The target was a RelE/StbE family mRNA interferase toxin from a type II toxin-antitoxin system of Turicimonas muris. The binding site spanned its N-terminal strand and neighbouring helices, where hydrophobic side chains lay among basic ones.

Target sequence: MKEFVASSRLKKDIKLAKKRHKDLTLFKEIVRLLMSEQPLPASVKDHLLIGNWAGYRELHLEPDFLFIYENRPEQIYGIRLGSHSDLF

Starting minibinder, 65 residues: QHIDFSPFGDLSKITDAQYEELLRMAAVLREASKGDSDEAIQAYFYLLMVETAIDAYEKRKRAEQ

The predicted pose of the binder on its target:
């Protein structure tokens, strides 16, 4: 099992998502799959980011609810969670 | 507050006793993760790790049947 490490900004993003009453069920399932090194559903369209974000991955929990993370050898490093306008 | 997850690094080696402890930890963490304080957010992420270990144990036990 890989450890999950949340950035300071991800912790704030989760706090905001909870206040907005966002459903975090799929997020939790995705994090569990990543930690267990199991395949992700194709529907989340997990992919590498480019440019200034090279080395990070992005997936879609909803069309405009994104999770940005890094898949490290011994940990999943969670970066951000939110809408396109929240993150970009 | 600080939880040592090193005993749970190898999911194939989680014992029945460790599983019972994970269940107790999850119950405590579920309550602690309510709300939006900094402590609740930290408990939320600990709960993710604990639930992952619980799920792995249960999946392994089903596969052994």
């Amino acid at each position: 099992m890989k450890e999950f490490v949340a950035s300071s900004r991800l912790k704030k993003d989760i706090k905001l998502a909870k206040k907005r009453h966002k459903d975090l069920t799929l997020f939790k399932e995705i994090v569990r799959l990543l930690m267990s090194e199991q395949p992700l559903p194709a529907s989340v369209k997990d992919h590498l980011l480019i440019g200034n974000w090279a080395g990070y991955r992005e997936l879609h929990l909803e069309p405009d609810f994104l999770f940005i993370y890094e898949n490290r050898p011994e940990q999943i490093y969670g970066i951000r969670l939110g809408s396109h306008s929240d993150l970009f | 507050q600080h939880i040592d997850f090193s005993p749970f690094g190898d999911l194939s080696k989680i014992t029945d006793a460790q599983y019972e402890e994970l269940l107790r930890m999850a119950a405590v963490l579920r309550e602690a993760s309510k709300g939006d304080s900094d402590e609740a957010i930290q408990a939320y992420f600990y709960l993710l790790m604990v639930e992952t270990a619980i799920d792995a144990y249960e999946k392994r036990k089903r596969a052994e049947q």

At the start, binder helix 2 made most of the contacts, including those with target F4, I14 and M35, while binder loops reached target M1, K18 and K19. All structures and binding outcomes here came from computation rather than experiment. Each design was made by substituting binder residues in the best design so far, and was compared with it.

## Design 1: position 59

K59->M, late in helix 2, left predicted binding essentially unchanged. The lysine had only grazed target Q38 and the methionine found no lasting partner, suggesting a peripheral position. The substitution was not kept.

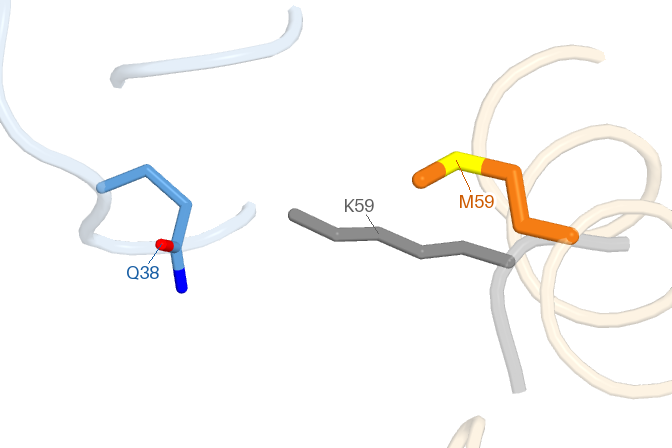
K59->M near target Q38, with the old side chain gray, the new one orange and the target's residues blue. Throughout, dashed lines are the polar contacts of just the one model drawn; the text goes by what most predictions agree on, which may be fewer bonds.

## Design 2: loops and early helix 2

With L11->Y, S37->F, D38->Y and Q42->R, the design ranked far lower. Binder L11 had rested on target M1 and binder D38 had paired with target K15, while the other positions contributed little contact. The variant could not be placed reliably. Removing an acid and adding an arginine near target lysines may have been unfavorable.

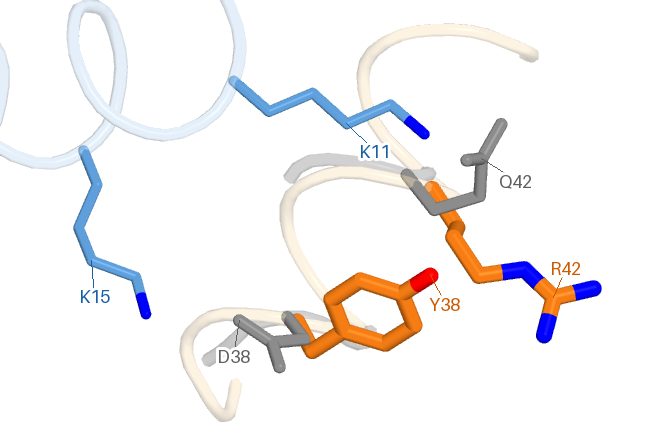
D38->Y and Q42->R, overlaid on the earlier pose, with target K11 and K15.

## Design 3: positions 38 and 45

D38->E and F45->R, both in helix 2, were predicted to impair binding severely, and gave no dependable pose. Glutamate retained the charge that had paired with target K15. Arginine, however, replaced a ring nestled against target F4, A6, L10, K11 and I14, making charge in this largely hydrophobic patch the likelier cause.

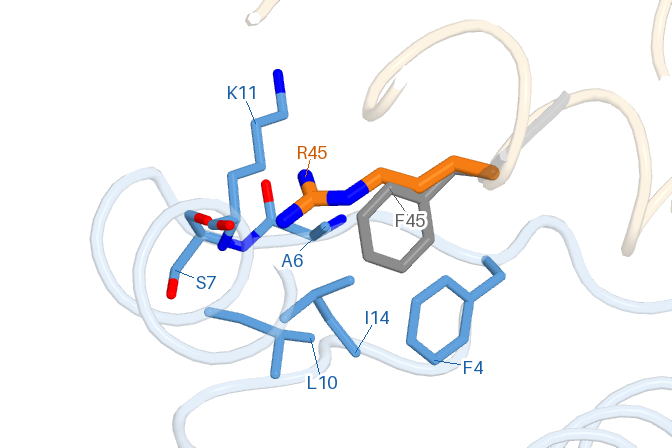
F45->R, overlaid on the earlier pose, with target F4, A6, L10, K11 and I14.

## Design 4: positions 33, 36, 44 and 51

S33->F, D36->P, Y44->F and E51->R came out far behind in the prediction, with the binder's placement uncertain. The original residues had contacted target K18, K19, I14 and K28, respectively. Reversing the charge that paired with target K28 could have caused repulsion, and proline could have distorted the loop, but neither effect was isolated.

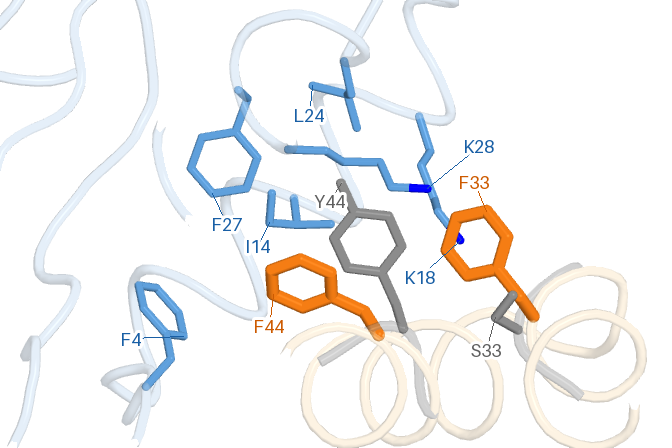
Y44->F and S33->F, overlaid on the earlier pose, with target I14, K18, F27 and K28.

## Design 5: the loop between the helices

Predicted affinity stayed about level after G35->W and D36->W. Binder W36 lay against target K18, but binder positions 33 and 35 lost their backbone hydrogen bonds to that lysine. The pose shifted, and binder Q42 gained a hydrogen bond to the backbone of target F4, perhaps compensating. The starting design was retained.

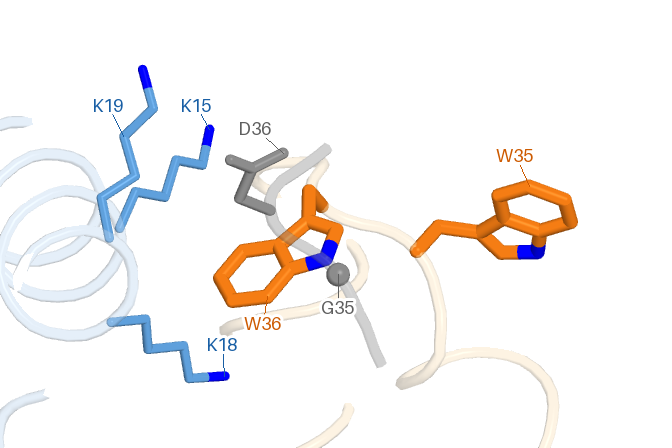
G35->W and D36->W with target K15, K18 and K19.

## Design 6: position 49

M49->N, in helix 2, was predicted to improve binding greatly. Methionine had packed against target M35. Asparagine preserved that contact, added packing against target F4 and formed a hydrogen bond to its backbone. Elsewhere, binder F45 reached target F27 and binder A53 reached target M1.

A strand's exposed backbone offers hydrogen-bond partners that a hydrophobic side chain cannot satisfy well. The short amide probably met that need while letting the helix sit closely. This became the best design so far.

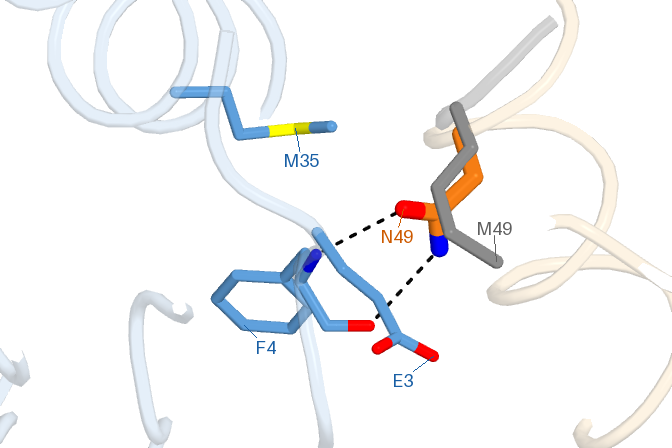
M49->N with target E3, F4 and M35.

## Design 7: positions 8, 17, 44 and 48

The combination of F8->Y, A17->E, Y44->V and L48->I ranked far lower. Binder positions 8 and 17 still made little or no contact, and binder I48 added target F4 and V31 to its contact with target K28. Valine gave up the tyrosine's packing against target I14 and K28, a plausible source of the decline, and contacts with target K19 and F27 also disappeared.

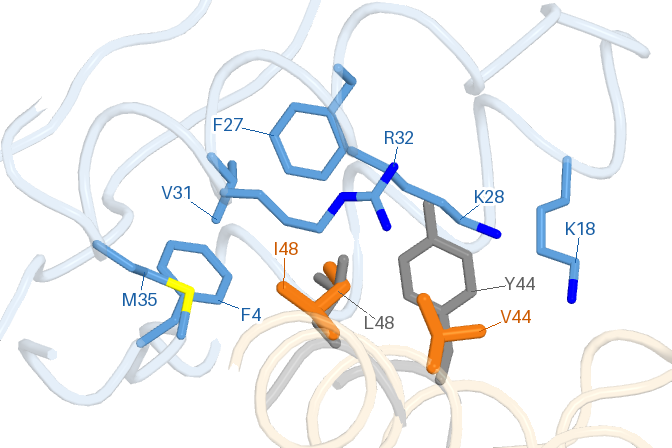
L48->I and Y44->V with target F4, K18, K28 and V31.

## Design 8: position 36

D36->E made no appreciable difference to predicted binding and was not kept. The longer loop residue touched target K18 as well as K19, but its charge was the same and the extra reach apparently added little.

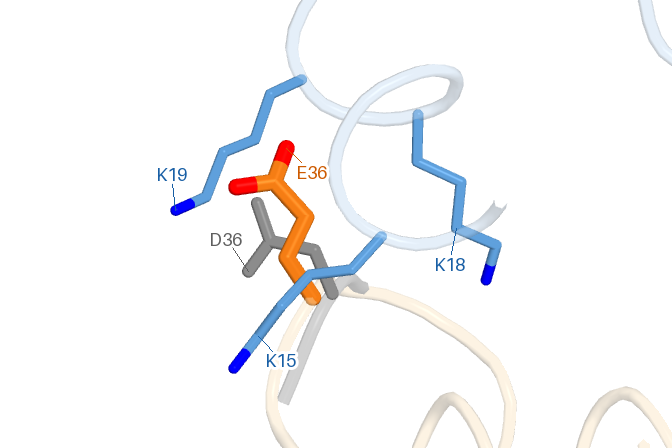
D36->E with target K15, K18 and K19.

## Design 9: the face of helix 2

Predicted binding was sharply reduced by I41->E, F45->W, L48->V and E51->D, and no trustworthy pose emerged. Binder I41 and F45 had covered the area around target I14, binder L48 had leaned on target K28, and binder E51 had formed salt bridges with target K28 and R32. Changing charge, bulk and reach together probably spoiled this fit.

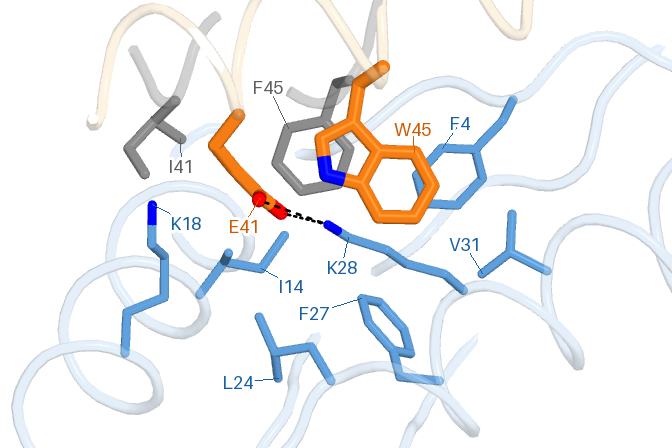
F45->W and I41->E, overlaid on the earlier pose, with target F4, I14, K18 and F27.

## Design 10: position 5

The loop substitution F5->L ranked about the same and was set aside. Phenylalanine had only brushed target E3, and leucine made no consistent contact, so there seemed little to lose.

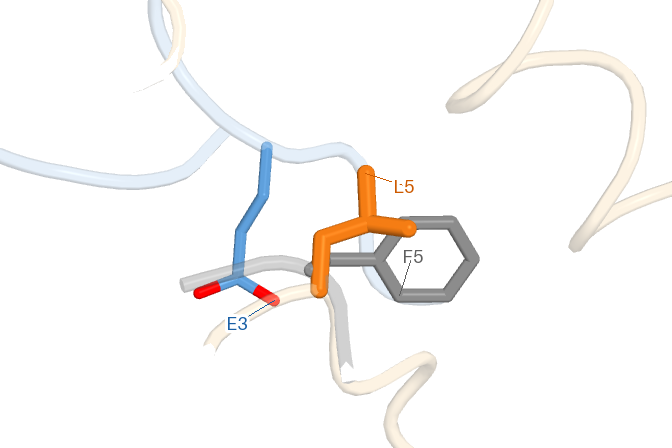
F5->L near target E3.

## Design 11: position 49

Predicted affinity was lower with N49->I. Isoleucine still touched target M35 but lost both the packing and the backbone hydrogen bond with target F4. Binder T52 gained contact with target R32, while binder A53 left target M1. This single substitution supported the inference that the polar amide mattered more here than hydrophobic bulk.

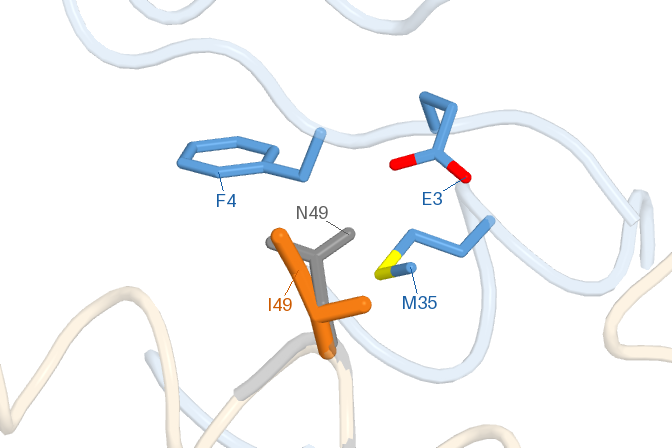
N49->I with target E3, F4 and M35.

## Design 12: late helix 2

A53->L with K59->L left predicted binding about where it was, and neither was kept. Binder position 53 loosened its contact with target M1, which binder A56 took up, possibly an even exchange. Binder position 59 remained clear of the target.

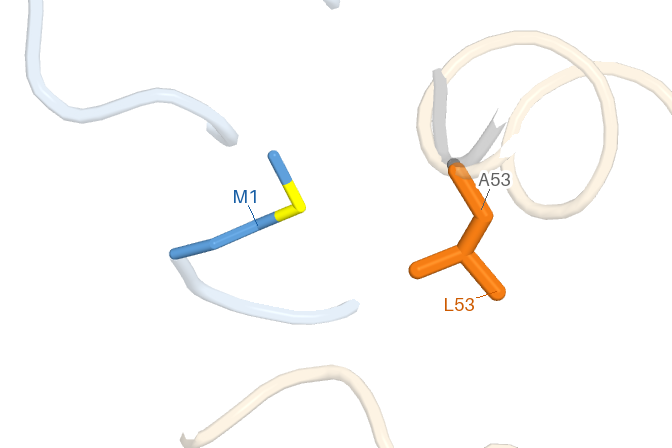
A53->L near target M1.

## Design 13: positions 8, 17, 33 and 49

F8->Y, A17->E, S33->E and N49->M together came out behind in the prediction. Contacts at the first three positions were unchanged, including the backbone hydrogen bond from binder position 33 to target K18. Methionine spread across target M1, E3, F4 and M35 but lacked the hydrogen bond to the strand, suggesting that broader packing did not replace it.

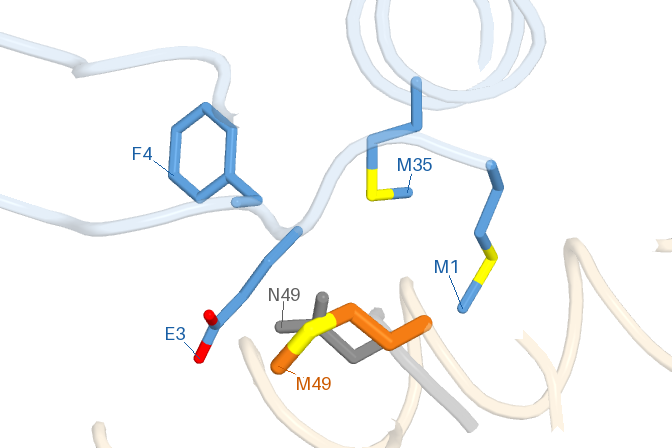
N49->M with target M1, E3, F4 and M35.

## Design 14: positions 9 and 44

G9->R and Y44->D were predicted to impair binding. Binder R9, in a loop, formed a backbone hydrogen bond with target M1 and a salt bridge with target E74. Binder D44 paired with target K28 but no longer covered target I14, and binder S33, G35 and D36 lost their hold on target K18 and K19. These losses apparently outweighed the new charge pairs.

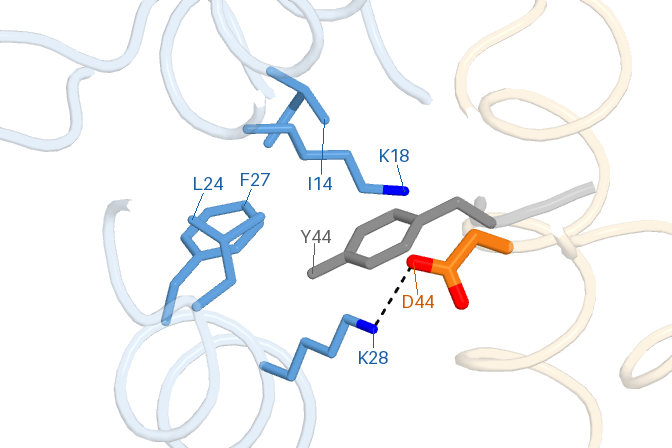
Y44->D with target I14, K18 and K28.

## Design 15: positions 35 and 44

The design carrying G35->Q and Y44->F ranked lower. Phenylalanine extended its packing to target L24 and F27, but binder position 35 lost its backbone hydrogen bond to target K18, and binder D36 left target K19. Glycine may have permitted a loop shape that glutamine disfavored, although the missing tyrosine hydroxyl could also have mattered.

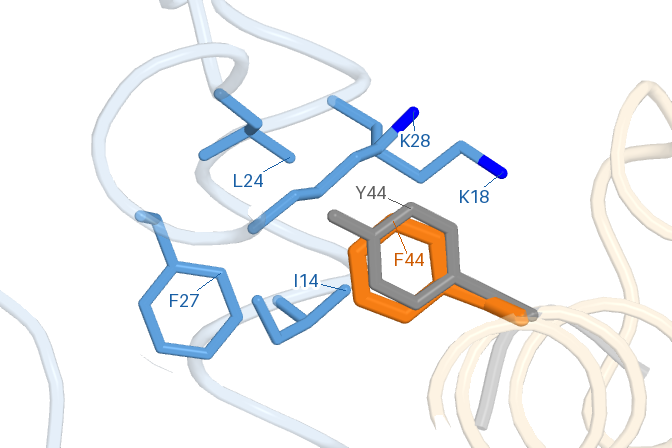
Y44->F with target I14, L24, F27 and K28.

## Design 16: positions 9 and 53

G9->R and A53->I came out ahead in the prediction. Where glycine had only skimmed target M1, arginine made a backbone-to-backbone hydrogen bond with it, and also packed and formed a salt bridge with target E74. Binder I53 lost alanine's contact with target M1, while binder T52 gained target R32.

The contacts pointed to arginine as the likelier contributor, and thus to Y44->D as the liability in design 14, though neither was tested alone. Both G9->R and A53->I were carried forward.

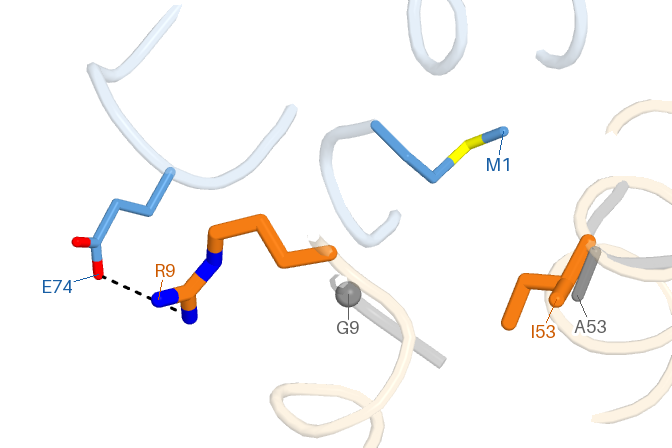
G9->R and A53->I with target M1 and E74.

## Design 17: positions 44 and 49

With Y44->F and N49->Q, predicted binding was reduced. Phenylalanine exchanged contact with target K18 for target L24 and F27. Glutamine retained asparagine's contacts, including the hydrogen bond, but binder R9 lost its backbone bond to target M1. The local contacts did not clearly explain the result; either the longer amide or the absent hydroxyl might have contributed.

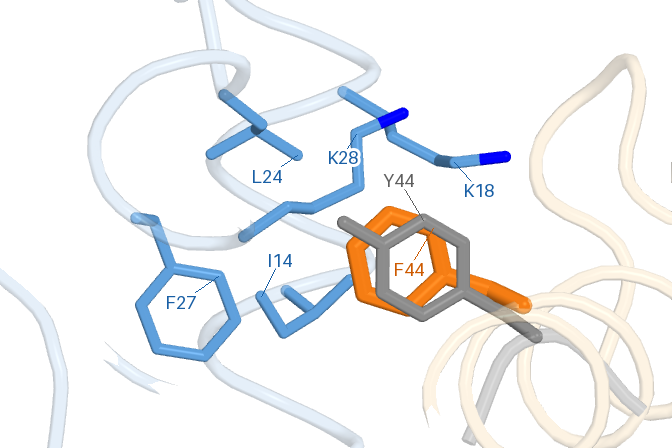
Y44->F with target I14, K18, L24, F27 and K28.

## Design 18: positions 8, 45, 48 and 55

Predicted affinity was higher with F8->Y, F45->V, L48->I and D55->L. Binder Y8 stayed marginal, and the smaller V45 kept only target F4 and A6. Binder I48 added target F4 to its contacts with target K28 and V31, and binder L55 lay against target R32, where aspartate had had no stable partner. Binder F5 also settled against target E3.

Packing gained along helix 2 may have offset the lost ring, but no substitution could be credited individually. F8->Y and L48->I had also appeared in design 7, suggesting that its decline arose from the other changes. All four were carried forward.

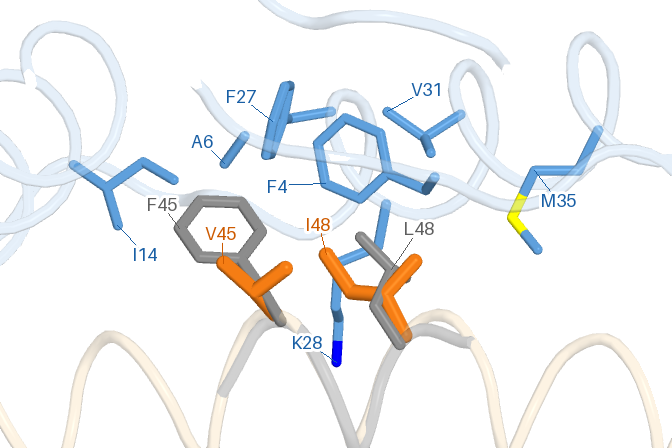
F45->V and L48->I with target F4, A6, I14, K28 and V31.

## Design 19: positions 36 and 49

D36->Y and N49->Y fell far behind in the prediction. Binder Y36 added contact with target K18 and a backbone hydrogen bond to target K15. Binder Y49 covered target M1, E3, F4 and M35 without hydrogen bonding to the strand, and binder R9 lost its bond to target M1 and its packing against target E74. The bulky ring at position 49 may have disturbed this end of the interface.

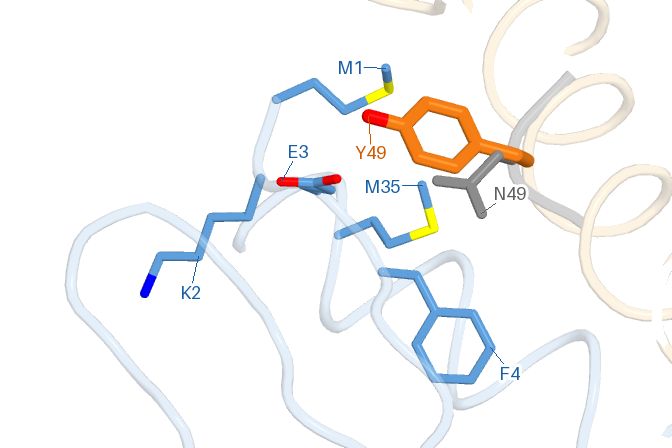
N49->Y with target M1, E3, F4 and M35.

## The final design and the target's preferences

Design 18 was the best overall and ranked far higher than the start. It carried F8->Y, G9->R, F45->V, L48->I, M49->N, A53->I and D55->L, and its interface was predicted with confidence.

Final sequence: QHIDFSPYRDLSKITDAQYEELLRMAAVLREASKGDSDEAIQAYVYLINVETIILAYEKRKRAEQ

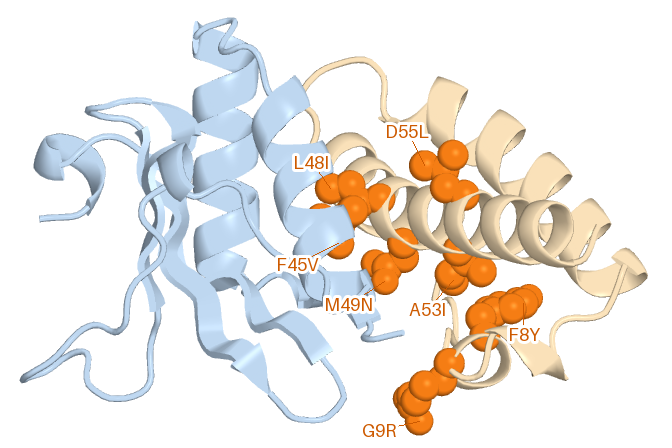
The final complex, with the target pale blue, the binder pale orange and side chains differing from the start shown as orange spheres.

The predictions most clearly favored asparagine at binder position 49, hydrogen bonded to the backbone of target F4. Methionine and isoleucine ranked lower in direct comparisons, as did glutamine and tyrosine in combinations. Around it, the favored helix presented hydrophobic side chains at positions 41, 45, 48 and 55, threonine at 52 against target M1, R32 and M35, and tyrosine at 44 against target I14, K18 and K28. Every design replacing that tyrosine ranked lower, although each also had other substitutions.

At the edges, the predictions favored a binder with arginine at 9 beside target E74, acids at 38 and 51 opposite target K15 and R32, and glycine at 35 in a loop whose backbone met target K18. On the less certain evidence of combined substitutions, they disfavored charged residues at binder positions 41, 44 and 45, removal of the flanking acids, and extra packing obtained at the cost of the hydrogen bond to the target's strand.